The site on indole-3-glycerol phosphate synthase from Sulfolobus acidocaldarius mixes aromatic and aliphatic side chains with charged groups and exposed loop backbone. A binder must cover the nonpolar surface without leaving buried polar groups unpaired. The starting design is a 72-residue, three-helix minibinder.

Target sequence: MPRFLNGWLTDVVQASLSRPKIEKVRDRPIFSLKKSIISAKNSGLNPIIAEYKRRSPSGINVDINIIEYVKFMENNGATGISVLTEEKFFNGSYNDLELVAKNVKLPILMKDFVVSEKQIDSAYNIGADVILLIAKILTERELVSLYKYAKSYGLEAIVEISDEEDLDVALRGNYDFIGVNARNLESLEVSLDRTKKLLQMIPKDRLKIAESGISTRQDIEELRASGADAFLIGTSLLKDQNKIKELI

Starting binder: MLTAAELFDAMIEMLLLLAIRAPEDEIPRFDAEMEEMMREFHEGGDLSTAEVRRMFLEFLREYEERMRRRRQ

All structures and binding outcomes here are predictions, with no measurements behind them. Edited residues always belong to the binder, and each mutant is built from and compared with the incumbent, the best design so far.

## Mutant 1

With Arg21 to Tyr, Glu43 to Tyr and Arg53 to Thr, predicted affinity probably falls. In the incumbent, Arg21 forms a salt bridge with target Glu142, the two arginines hydrogen-bond to target backbone at Ile137 and Ser187, and Glu43 has no steady contact. Losing those bonds may be costly, but the mutant cannot be placed reliably.

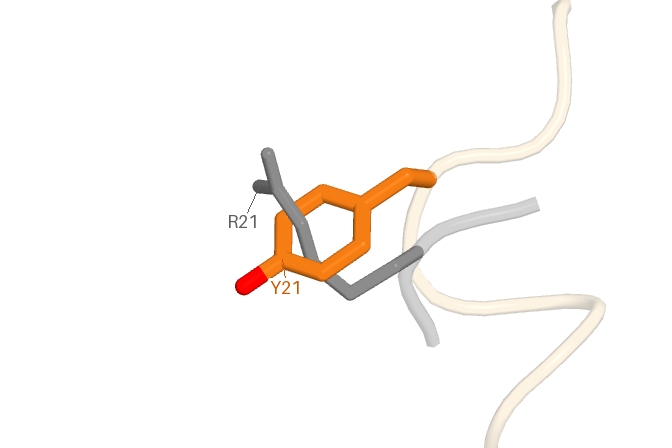
Arg21 to Tyr, with the old binder overlaid on the new pose, the old side chain gray and the new orange; target residues, elsewhere blue, are too distant to appear. These views use one predicted model apiece and draw its polar contacts as dashes; the text counts only contacts that most of the models share.

## Mutant 2

Arg21 to Tyr, Phe41 to Tyr and Leu57 to Lys push predicted binding downward. Arg21 again loses its charge, while positions that packed against target Ser58 and Leu188 become more polar. Without a dependable pose, the cause stays open.

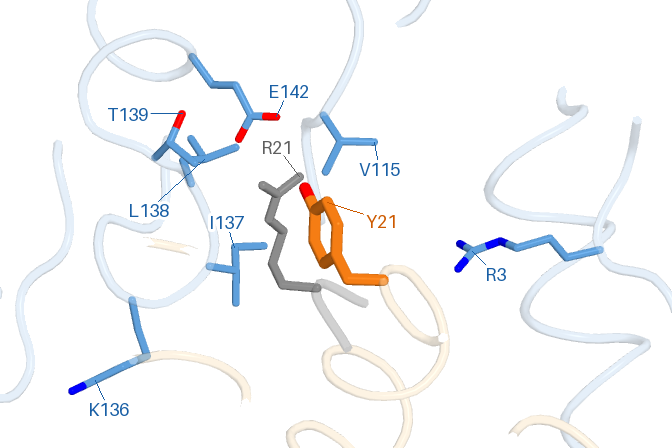
Arg21 to Tyr, with target Lys136, Ile137, Leu138 and Glu142.

## Mutant 3

Leu2 to Tyr, Leu16 to Trp and Leu17 to Trp are expected to weaken binding. Leu2 rests on target Val190, and the other two leucines meet a hydrophobic patch around target Phe113. Two indole rings may overfill that patch, though their placement is unresolved.

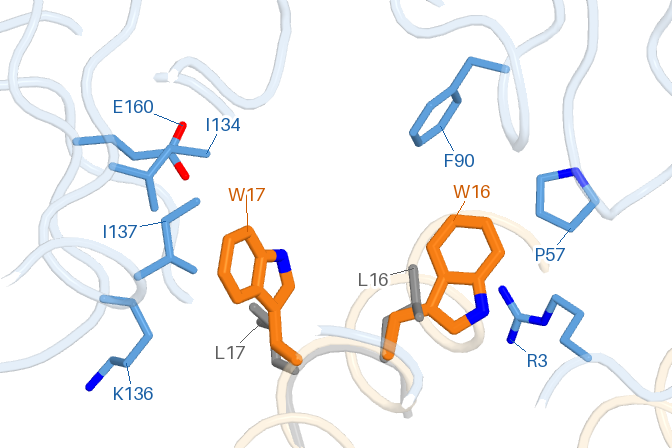
Leu16 to Trp and Leu17 to Trp, with the old binder overlaid on the new pose, near target Phe90, Ile134 and Ile137.

## Mutant 4

The mutant with Met14 to Glu, Met38 to Leu and His42 to Gly should, by prediction, bind less avidly than the incumbent. Met14 lies against target Arg183 and Leu185, while Met38 and His42 hold the target loop at Pro57. Glycine cannot supply histidine's hydrogen bond and may loosen helix 2, but no trustworthy pose tests this.

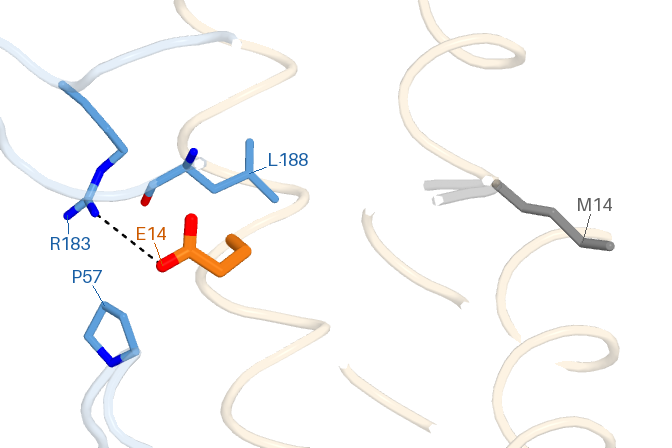
Met14 to Glu, with the old binder overlaid on the new pose, near target Pro57, Arg183 and Leu188.

## Mutant 5

Leu16 to Ile, Leu17 to Ile and Ile27 to Lys seem to help modelled binding. Position 16 keeps target Trp8, Phe89 and Phe113 but leaves Val12. Position 17 keeps target Ile137 and trades Phe113 and Ile134 for Lys136 and Arg183. Lys27 adds a contact with target Leu9. Isoleucine branches nearer the backbone than leucine and may fit this surface better, although no edit is isolated. All three carry forward.

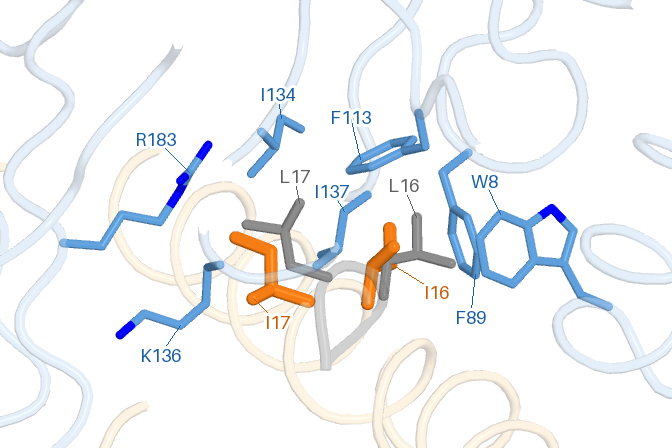
Leu16 to Ile and Leu17 to Ile, with target Trp8, Phe89, Phe113 and Ile137.

## Mutant 6

Given Asp31 to Glu, Phe41 to Tyr and His42 to Ala, the binder is predicted to bind much like the incumbent, which stays. Glu31 exchanges a hydrogen bond to the target Leu9 backbone for an additional one to Trp8. Tyr41 remains on target Ser58, and Ala42 loses the bond to target Pro57. Gains and losses may cancel.

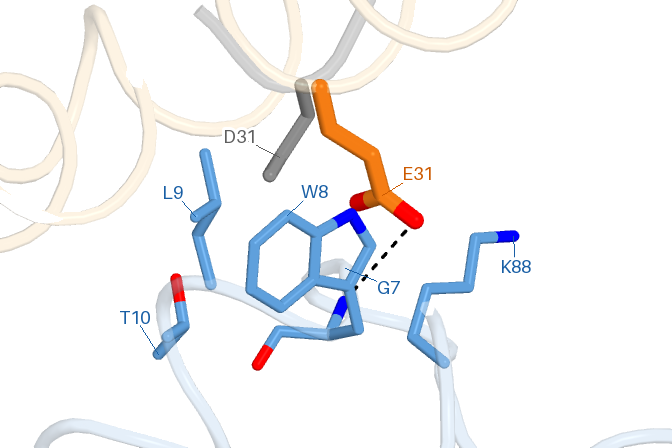
Asp31 to Glu, with target Gly7, Trp8 and Leu9.

## Mutant 7

When Leu2 to Phe, Asp9 to Asn and Ile20 to Arg enter the binder, predicted affinity falls sharply. Asp9 hydrogen-bonds to target Ser56 and Ser58, and Ile20 covers target Phe113 and Ile137. Neutralizing the first and charging the second could disrupt both patches, but no reliable complex emerges to separate these effects from added bulk at position 2.

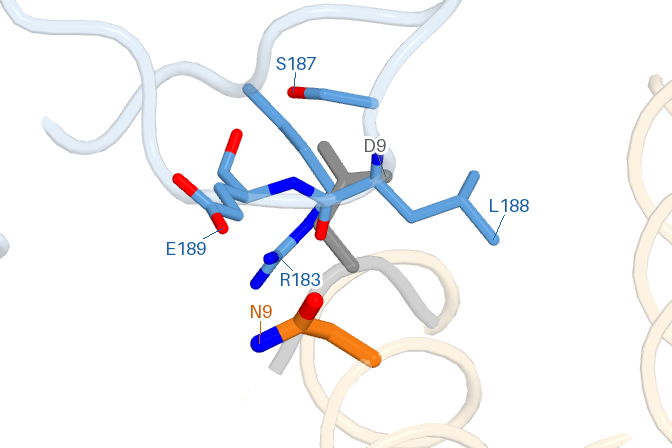
Asp9 to Asn, with the old binder overlaid on the new pose, near target Arg183, Ser187 and Leu188.

## Mutant 8

Ala19 to Gly, Pro28 to Ala and Arg53 to His push predicted binding upward. His53 lies against target Leu188, whose backbone the arginine had bonded, and binder Leu7 joins it. Gly19 only grazes target Leu9, and position 28 still lacks a steady contact. The contacts explain little; removing proline may steady helix 2. All three edits are kept.

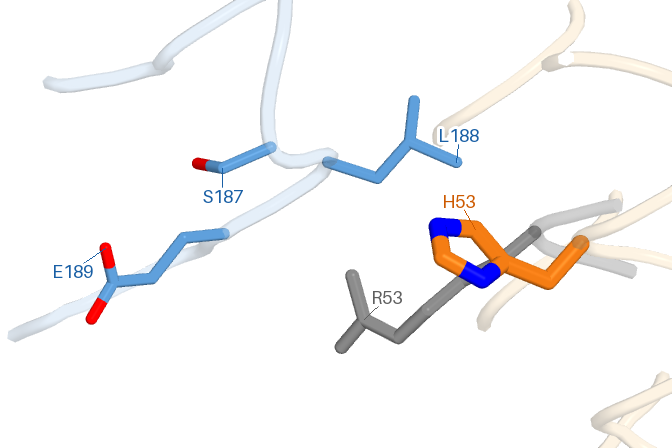
Arg53 to His, with target Ser187, Leu188 and Glu189.

## Mutant 9

Glu13 to Ile, Ile16 to Leu and Glu24 to Pro are expected to weaken binding. Position 13 trades its salt bridge with target Arg183 for packing against Phe90. Binder residues 16 and 31 both lose target Trp8, and Pro24 makes no steady contact. The Trp8 loss or proline's backbone constraint may contribute.

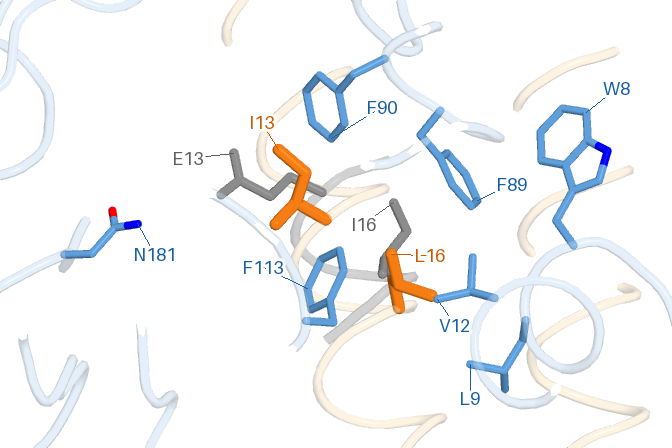
Ile16 to Leu and Glu13 to Ile, with target Trp8, Phe89, Phe90 and Phe113.

## Mutant 10

The mutant with Ile20 to Trp, Lys27 to Ile and Phe56 to Trp should, as modelled, bind about as the incumbent does. Trp20 extends to target Val12, Val13, Ser16 and Val115, and Trp56 bonds to the target Leu185 backbone. However, position 27 leaves target Val13 and binder Glu13 loses its salt bridge. The added bulk brings no evident benefit, and the incumbent stays.

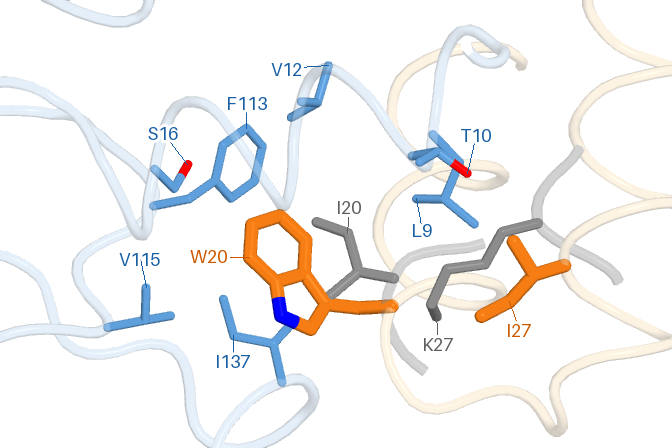
Ile20 to Trp and Lys27 to Ile, with target Leu9, Val12, Phe113 and Ile137.

## Mutant 11

With Ile20 to Trp, Asp31 to Asn and Met38 to Asn, computed affinity falls. Trp20 again reaches widely, but the binder shifts. Asn31 bonds to target backbone at Thr10 instead of Trp8 and Leu9, and Asn38 leaves target Pro57 and Phe89. Since mutant 10 tolerates Trp20, the asparagines are likelier causes; aspartate's charge may better suit the start of this target helix.

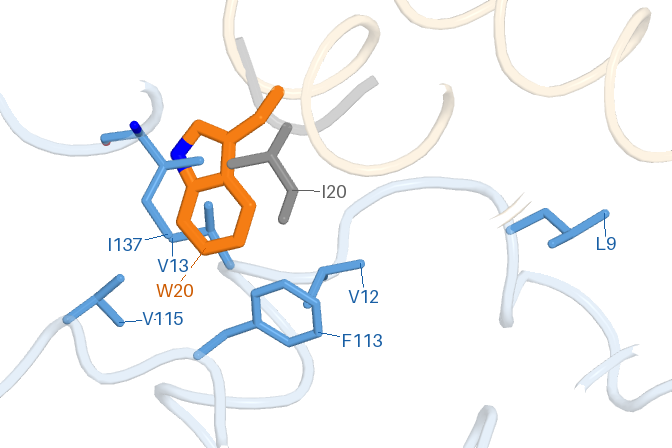
Ile20 to Trp, with target Val12, Val13, Phe113 and Ile137.

## Mutant 12

Phe8 to Thr, Asp9 to Gln and Arg21 to Met push predicted binding far downward. In a shifted pose, Gln9 abandons target Ser56 and Ser58 for Glu51 and Lys53. Thr8 loses target Ser58, and Met21 lacks arginine's bond to the target Leu138 backbone. Both large declines involve replacing Asp9, suggesting that its short carboxylate anchors the binder, though it never changes alone.

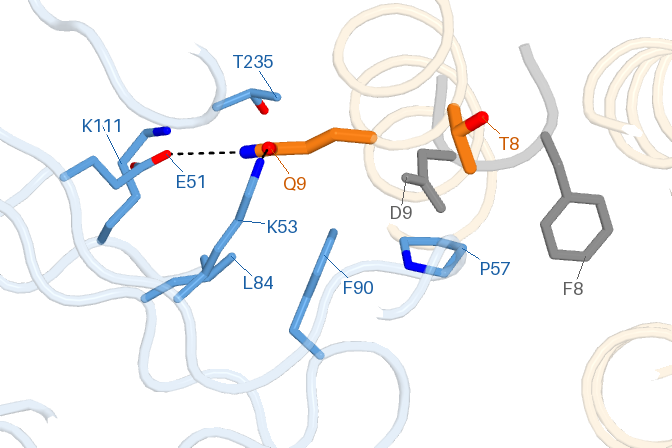
Asp9 to Gln and Phe8 to Thr, with target Glu51, Lys53, Pro57 and Phe90.

## Mutant 13

Glu13 to Ile, Met14 to Glu and Leu47 to Glu seem to help modelled binding slightly. Ile13 again exchanges target Arg183 for Phe90, Glu14 retains only target Leu185, and Glu47 has no steady contact. The binder shifts, restoring the salt bridge from Arg21 to target Glu142. All three edits carry forward. Ile13 and Glu14 each also occur in a rejected mutant, so accompanying edits appear to matter.

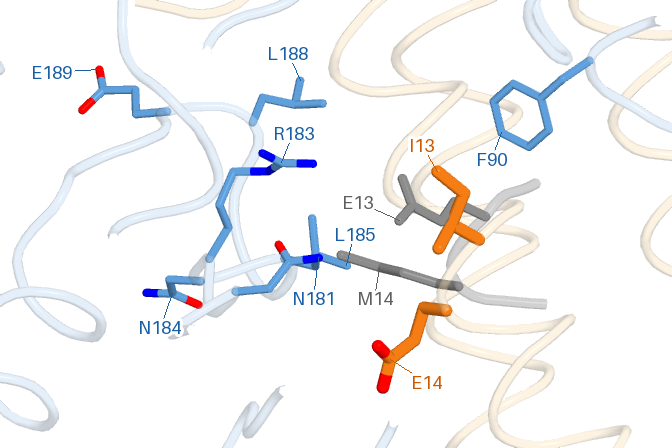
Met14 to Glu and Glu13 to Ile, with target Phe90, Arg183 and Leu185.

## Mutant 14

Given Met38 to Phe, Thr49 to Ile and His53 to Arg, the binder is predicted to bind about as tightly as the incumbent, which stays. Position 38 moves from target Phe4, Leu5 and Pro57 to Pro2, Trp8 and Phe89, while position 49 remains peripheral. Arg53 adds a bond to the target Glu186 backbone, but binder Arg21 loses its salt bridge. These exchanges may balance.

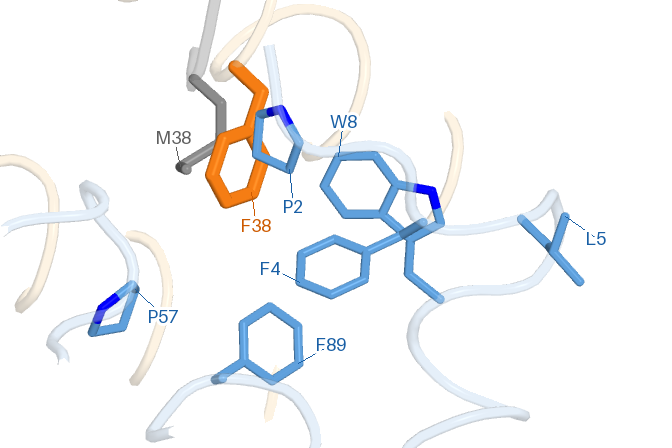
Met38 to Phe, with target Phe4, Trp8, Pro57 and Phe89.

## Mutant 15

Ile16 to Leu, Ile17 to Leu and His53 to Arg are expected to weaken binding slightly. The leucines add target Leu9, Val12 and Ile134, and Arg53 leaves target Leu188 for Glu186. Binder Phe8, Ile20 and Arg21 lose contacts, but they also do in mutant 14, so the contacts do not explain the decline. A modest preference for isoleucine would agree with mutant 5.

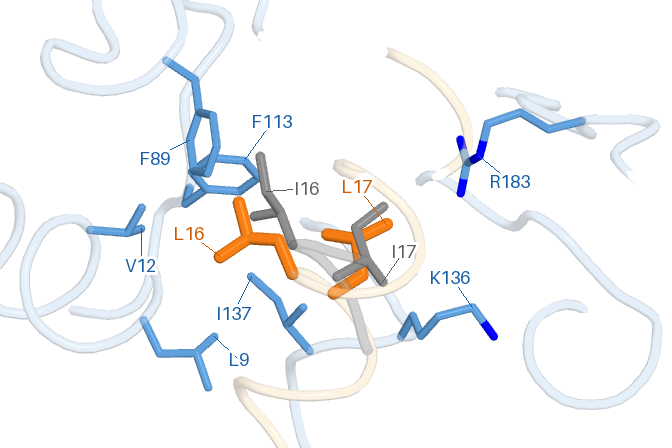
Ile16 to Leu and Ile17 to Leu, with target Val12, Phe89, Phe113 and Ile137.

## What the predictions favor

Mutant 13 is the best design overall, combining its own edits with those of mutants 5 and 8. It is predicted to bind far better than the starting design, with moderate confidence in the modelled interface.

Final binder: MLTAAELFDAMIIELIILGIRAPEDEKARFDAEMEEMMREFHEGGDESTAEVHRMFLEFLREYEERMRRRRQ

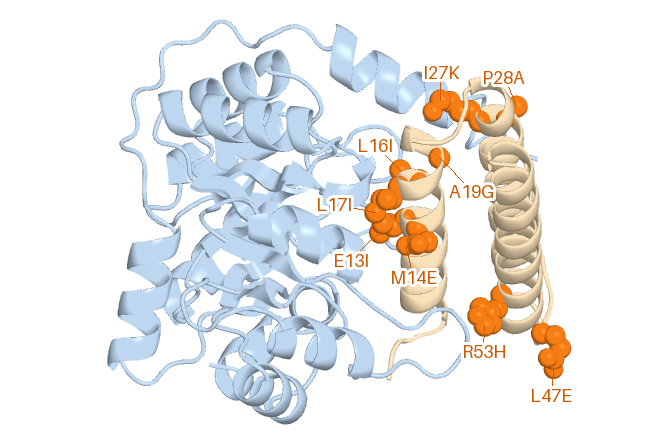
The final complex, with the target pale blue, the binder pale orange and side chains that differ from the start as orange spheres.

The predictions favor a hydrophobic face on binder helix 1: isoleucines at 12, 13, 16, 17 and 20, spanning target Phe89, Phe90, Phe113 and Ile137. Polar anchors surround it, with binder Asp9 at target Ser56 and Ser58, binder Asp31 at the target Leu9 backbone, and binder Arg21 near target Glu142. Binder Met34 and Met38 cover nonpolar residues near the target's N-terminus, while binder His53 and Phe56 meet the target loop at Leu185.

Because edits come in groups, preferences at single positions remain inferences. The predictions most disfavor sets that replace Asp9 with an amide, including one that also charges position 20. They also disfavor sets that remove Arg21, neutralize Asp31 or put tryptophan at both 16 and 17. Overall, they favor keeping the polar anchors and refining the shape of the nonpolar face over adding bulk.